The target is the putative sulfur carrier protein YedF from Salmonella typhi.

Target sequence: MKNIVPDYRLDMVGEPCPYPAVATLEAMPQLKKGEILEVVSDCPQSINNIPLDARNHGYTVLDIQQDGPTIRYLIQK

Starting minibinder: SLREVYRMLRRLARRLAKEGSAIDKAIVLIFEIRIRRAMRSGSIREMAREAKEMVREMGRKYGLEKEAVRIHEDFLDEIAQ

Co-folded model of the target and the binder:
Amino acid sequence: MKNIVPDYRLDMVGEPCPYPAVATLEAMPQLKKGEILEVVSDCPQSINNIPLDARNHGYTVLDIQQDGPTIRYLIQK
Amino acid sequence: SLREVYRMLRRLARRLAKEGSAIDKAIVLIFEIRIRRAMRSGSIREMAREAKEMVREMGRKYGLEKEAVRIHEDFLDEIAQ
């Protein structure tokens, strides 16, 4: 179990795909290098969209954890 | 103190984000990030400026009464002194 403390949290539970990924891409440029954004989503396609979009923009996906219908992402700038 | 002001503004931003659309949530997070940066720079004036912009934008989007928005703006102006 990783003990990573995110700097910011983006709660997208209840939002349909692709909006969790869109919101992530709008917020990440505001982070400083090394800062960590926690994104929470319950839209199923986010498991593919968020990691792909993060990688394509040069961000690091530190962790993905699913808790029932909810998926938690830790993304580092 | 700067830290107390930041915590108040963060609480407000997170409350507004729960009521907003997907894009509103991203915008509110962006303001939270900018306010936190202003706090770390030590500038109360910059914190107040960013927070006023957030309150004004979110008040317009959520249809908050202009008196309520003005009260928050007046408070932010006071702490910027």
């Amino acid at each position: 179990m990783k003990n990573i403390v995110p700097d910011y949290r983006l709660d997208m539970v209840g939002e349909p795909c692709p909006y969790p990924a869109v919101a992530t891409l709008e917020a990440m440029p505001q982070l400083k290098k090394g800062e960590i954004l926690e994104v929470v989503s319950d839209c199923p396609q986010s498991i593919n969209n968020i990691p792909l979009d993060a990688r394509n923009h040069g961000y690091t996906v530190l962790d993905i954890q699913q808790d029932g219908p909810t998926i938690r992402y830790l993304i580092q700038k | 103190s700067l830290r107390e002001v930041y915590r108040m503004l963060r609480r407000l931003a997170r409350r507004l984000a729960k009521e907003g659309s997907a894009i509103d949530k991203a915008i509110v997070l962006i303001f939270e990030i900018r306010i936190r940066r202003a706090m770390r720079s030590g500038s109360i004036r910059e914190m107040a400026r960013e927070a006023k912009e957030m309150v004004r934008e979110m008040g317009r989007k959520y249809g908050l009464e202009k008196e309520a928005v003005r009260i928050h703006e007046d408070f932010l102006d006071e702490i910027a002194q």

All structures and binding outcomes here are computational predictions, not measurements.

What does R37N, in the binder's second helix, do?

Result: Predicted affinity is about unchanged, and the parent sequence stays. R37 hydrogen-bonds to the backbone of target Q30 but lies against the like-charged target K32. The shorter asparagine only grazes both, so the lost bond and the relieved repulsion may cancel.

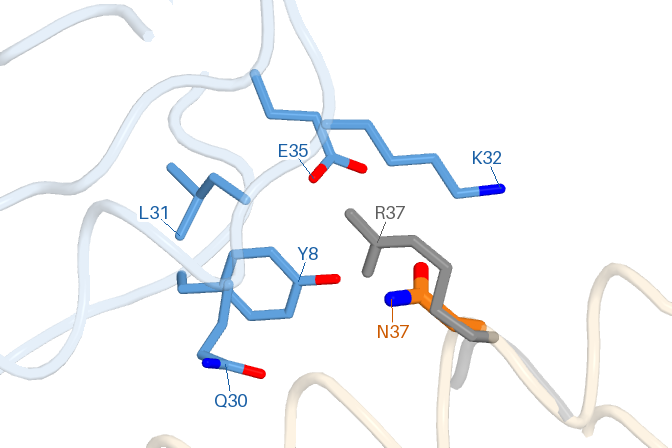
Binder R37N near target Y8, Q30 and K32, with the old side chain gray, the new one orange and target residues blue. Throughout, dashed lines are the polar contacts of just the one model drawn; the description keeps to bonds found in a majority of the models.

How does the neighbouring binder substitution R36W fare?

Result: It is predicted to bind far worse and is dropped. R36 rests on target Y8 and hydrogen-bonds to the backbone of target D7. With tryptophan, the binder cannot be placed reliably, suggesting that a flexible, charged side chain suits this spot better than a bulky ring.

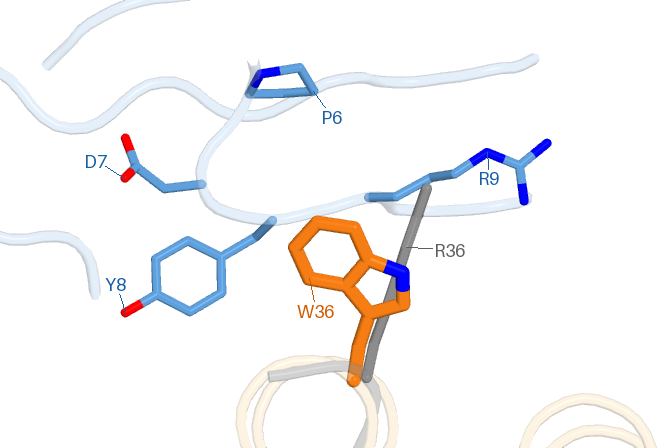
Binder R36W near target D7, Y8 and R9, with the old binder overlaid on the new pose.

What about A22K, at the start of the binder's second helix?

Result: The variant ties with the parent sequence in silico and is not kept. A22 touches target E15 and Y19, whereas lysine keeps only Y19 and forms no salt bridge. Binder I23 gains contact with target Y19, but binder R36 loses its hold on target D7 and Y8, a possibly even trade.

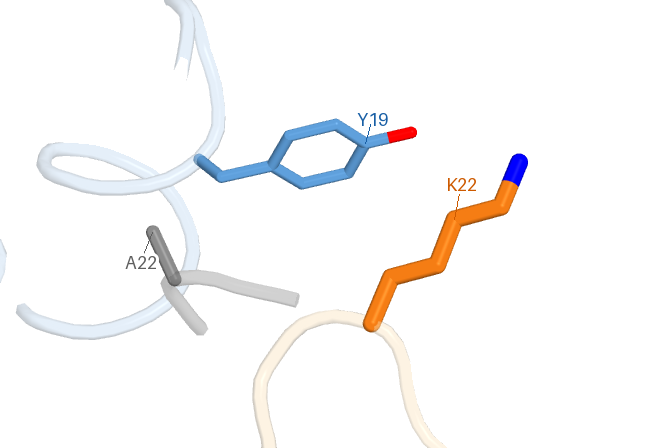
Binder A22K beside target Y19, with the old binder overlaid on the new pose.

What happens when the binder takes G20A, S21G, L29Q and R34V together?

Result: Predicted affinity is far lower, no dependable pose emerges, and the set is discarded. Loop positions 20 and 21 only brush target E15 in the parent sequence. L29, however, nestles against target Y8, L10 and A27, and R34 hydrogen-bonds to target Q30. Losing either could matter, but this variant cannot separate them.

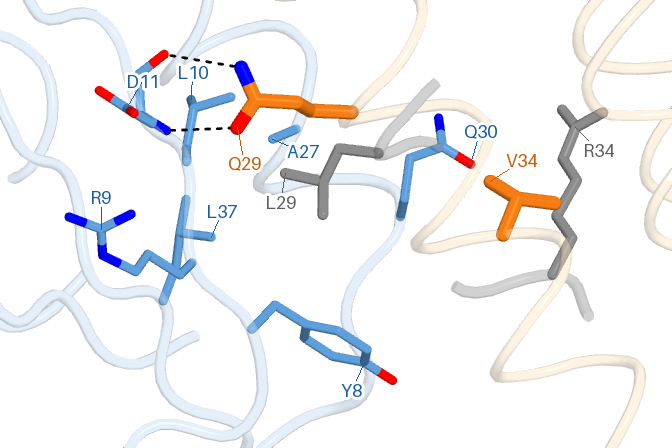
Binder L29Q and R34V with target Y8, L10, A27 and Q30.

How does the binder respond to Y6L with A22S?

Result: The pair underperforms in silico and is set aside. Y6, in the first helix, has no lasting target contact, while A22 sits against target E15 and Y19. The variant's placement is uncertain, so contacts cannot show which substitution is responsible.

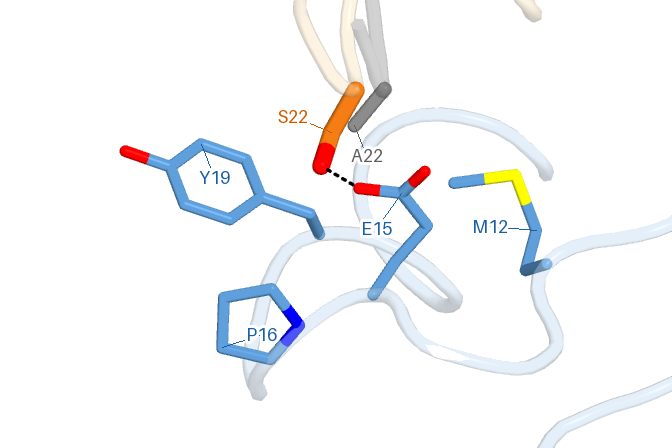
Binder A22S near target M12, E15, P16 and Y19.

What does a charge reversal, R40D, do in the binder's second helix?

Result: It is about level by the score, so the parent sequence stands. The salt bridge to target E35 disappears, and aspartate scarcely reaches target K32. That bridge seems dispensable, though a new hydrogen bond from binder K25 to the backbone of target V13 may compensate.

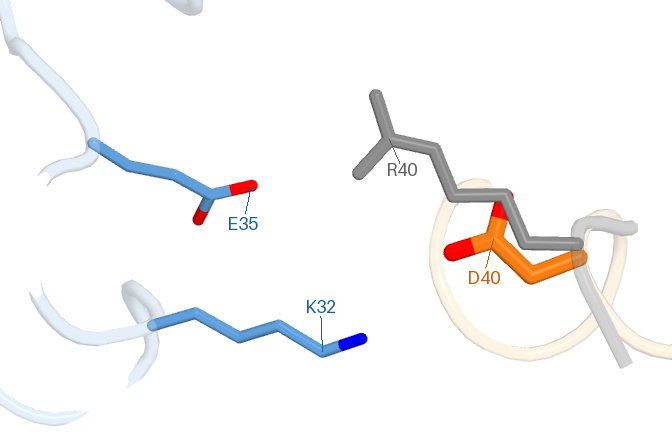
Binder R40D with target K32 and E35.

How does an aromatic ring fare in the binder, with A22Y?

Result: Predicted affinity is lower, and alanine stays. Where alanine fits against target E15 and Y19, tyrosine yields no trustworthy pose. Since the long, flexible lysine is tolerated, the ring's rigid bulk is a likelier problem than length.

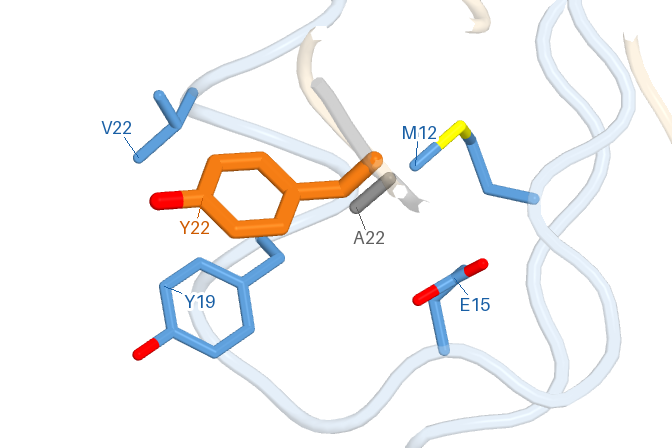
Binder A22Y among target M12, E15, Y19 and V22.

What follows from S21D, in the loop before the binder's second helix?

Result: This variant outperforms in silico and becomes the parent sequence. Serine and aspartate both merely skim target E15, and binder R36 loses its hydrogen bond to the backbone of target D7. The contacts do not explain the gain.

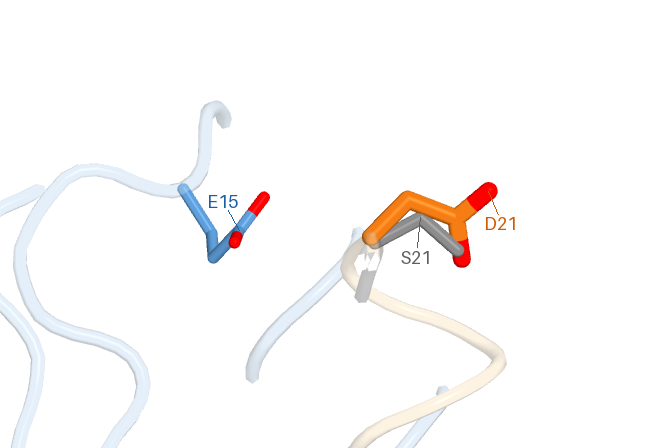
Binder S21D beside target E15.

What if the binder's second helix takes I30R, I33Q, R36Y and R40H?

Result: The variant is far inferior by the score and is rejected, with no reliable pose. In the parent sequence, both isoleucines lean on target Q30, I33 and R36 touch target Y8, and R36 and R40 form salt bridges with target D7 and E35, respectively. Removing hydrophobic packing and charge pairing together may be too much.

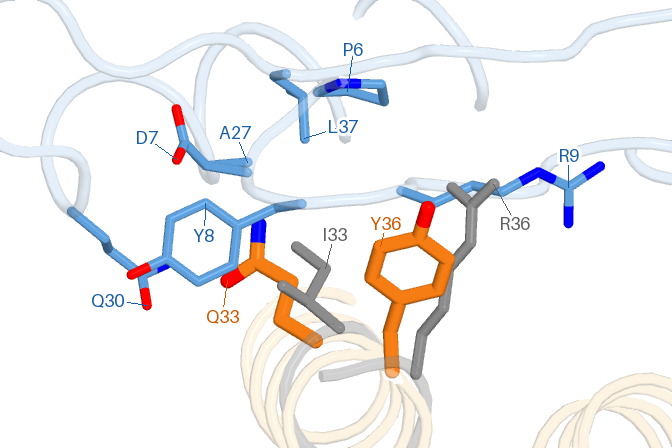
Binder I33Q and R36Y near target D7, Y8 and Q30, with the old binder overlaid on the new pose.

How does binder A22S do alone?

Result: It is predicted to bind worse and is not adopted. Serine retains alanine's contacts with target E15 and Y19 and adds a hydrogen bond to E15. Binder I23 also gains packing, but binder R36 and R40 lose their salt bridges. Gains at one end of the helix may come at the other's expense.

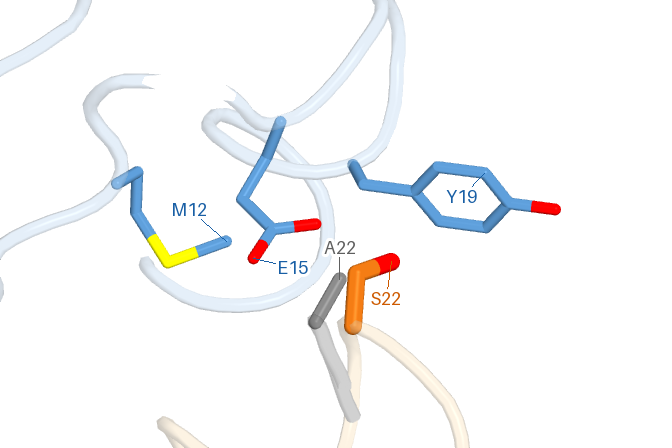
Binder A22S with target M12, E15 and Y19.

What comes of pairing A22Q with I30S in the binder?

Result: The pair underperforms by a wide margin in silico and is dropped. Glutamine could crowd alanine's place beside target E15 and Y19, and serine offers target Q30 less surface than isoleucine does. Without a credible pose, both explanations remain guesses.

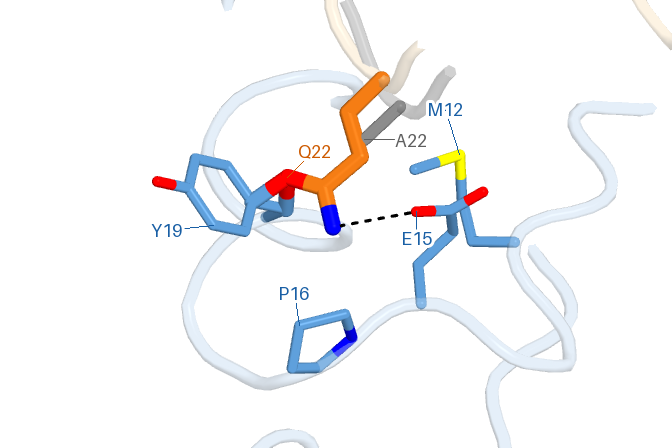
Binder A22Q near target M12, E15, P16 and Y19.

How do binder E19F, A22S, R37N and E53R behave together?

Result: Predicted affinity is higher, and all four enter the parent sequence. S22 hydrogen-bonds to target E15 and stays against target Y19. N37 gives up arginine's bonds to target Q30 and E35 but removes a positive charge beside target K32, while binder R36 picks up a salt bridge to target E35. Positions 19 and 53, in the first and third helices, make no persistent target contact. No single substitution can take the credit.

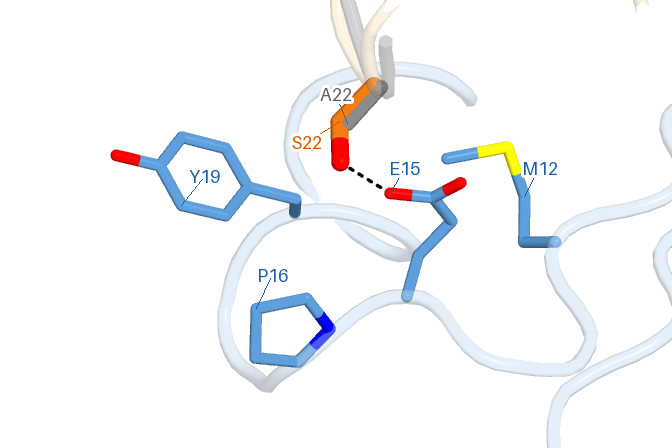
Binder A22S beside target M12, E15, P16 and Y19.

What does the binder reversion S22A do in this setting?

Result: It is inferior by the score, so serine stays. Alanine touches target E15 and Y19 but lacks the hydroxyl that bonds to E15, and binder K25 stops packing against that glutamate. Serine's value evidently depends on the surrounding sequence, since the earlier comparison favors alanine.

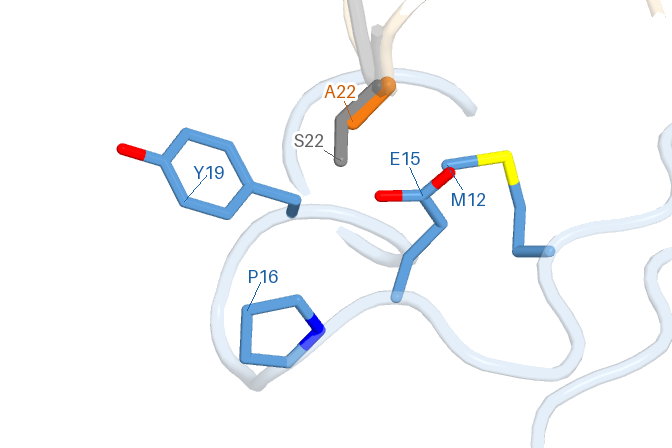
Binder S22A with target M12, E15, P16 and Y19.

What happens with D21S and D24L, where the binder's loop meets its second helix?

Result: The variant is predicted to bind better and becomes the parent sequence. Neither new residue holds a target contact. Elsewhere, binder I23 and I30 gain packing on target A23 and E26, respectively, and binder K25 bonds to the backbone of target D11, although binder R36 loses its salt bridges. Shedding negative charge near target E15 may help, but the two substitutions are not separated.

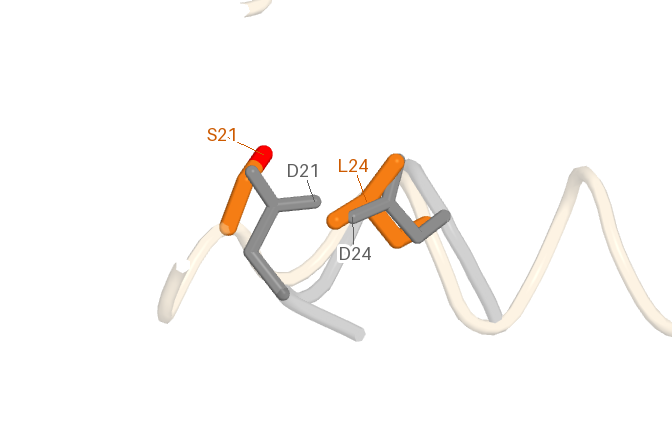
Binder D21S and D24L, with no target residue near enough to draw.

How does the binder fare with S22A plus L29Q?

Result: Predicted affinity is far lower, and neither is kept. Position 22 loses its hydrogen bond to target E15. Q29 still touches target L10 and bonds to the backbone of target D11, but loses leucine's contact with target Y8, while binder K25 leaves target M12. The drop exceeds that for S22A alone in the previous parent sequence, hinting that position 29 needs a hydrophobic side chain.

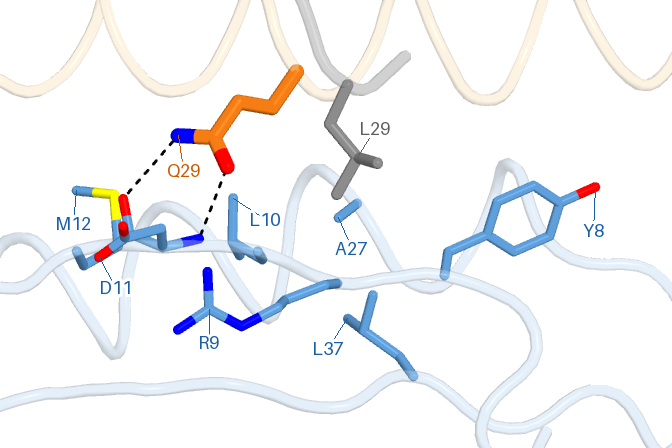
Binder L29Q among target Y8, L10, D11 and M12.

What is the effect of A26I, in the binder's second helix?

Result: It is predicted to bind far worse, so alanine remains. A26 sits against target A23. Isoleucine also reaches target M12 and V22, but binder K25 loses its packing on target M12 and E15. The branched side chain probably disturbs a close fit, despite touching more of the target itself.

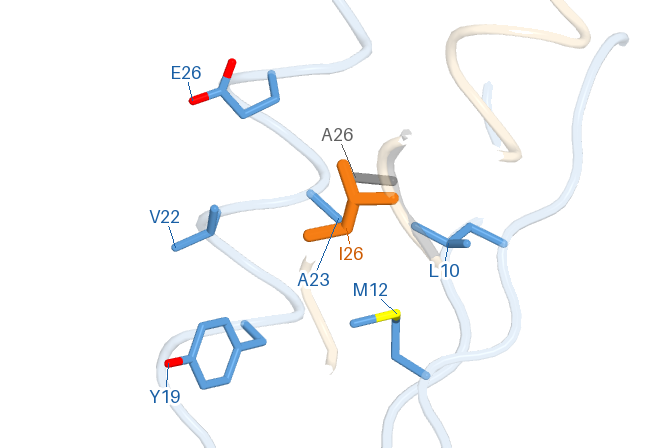
Binder A26I among target M12, Y19, V22 and A23.

What do the binder reversions F19E, S22A, N37R and R53E do together?

Result: The variant is far inferior by the score and is not carried forward. It removes the hydroxyl that bonds to target E15 and restores arginine at a position facing target K32, and no convincing pose remains. The earlier group of substitutions still appears to matter, though each one's share is unresolved.

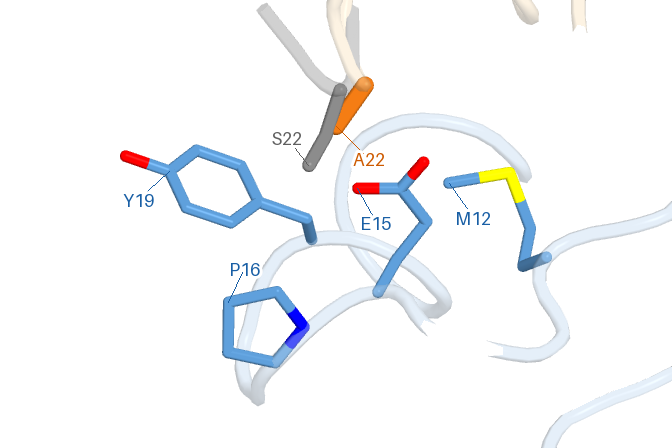
Binder S22A near target M12, E15, P16 and Y19.

The best design overall is the parent sequence produced by D21S with D24L, and it is predicted to bind far better than the start. It carries E19F, A22S, D24L, R37N and E53R, with position 21 back at serine.

Final sequence: SLREVYRMLRRLARRLAKFGSSILKAIVLIFEIRIRNAMRSGSIREMAREAKRMVREMGRKYGLEKEAVRIHEDFLDEIAQ

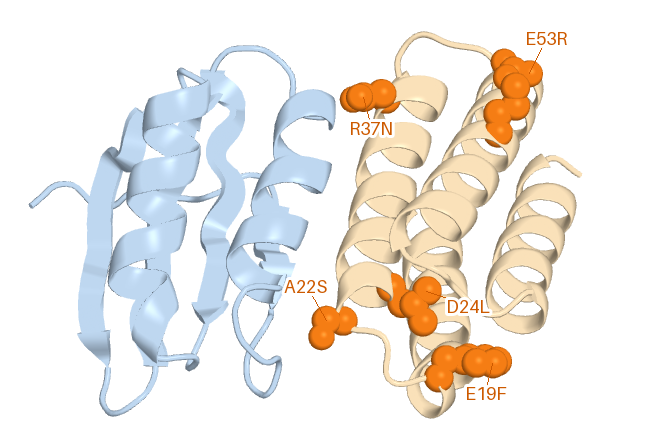
The final complex, with the target pale blue, the binder pale orange and side chains that differ from the start as orange spheres.

Against YedF, the predictions favor an interface carried by the binder's second helix. Its centre is hydrophobic: a small A26 against target A23, L29 against target Y8 and L10, I30 against target E26 and Q30, and I33 against target Y8, Q30 and L31.

Polar side chains flank this centre. Binder K25 forms a salt bridge with target E15, and binder S22 hydrogen-bonds to the same glutamate, a choice favored alongside binder F19, N37 and R53. Binder R34 bonds to target Q30, and binder R36 lies on target Y8. From the third helix, binder M58, K61 and Y62 meet target E26, though these, like K25, are never varied. Binder positions 37 and 40 can each give up arginine with little predicted effect.

The predictions argue against isoleucine at binder position 26 and aromatic rings at 22 or 36. Less firmly, because the evidence comes from combined substitutions, they disfavor polar residues at 29, 30 and 33, and prefer serine and leucine at 21 and 24 to a pair of aspartates.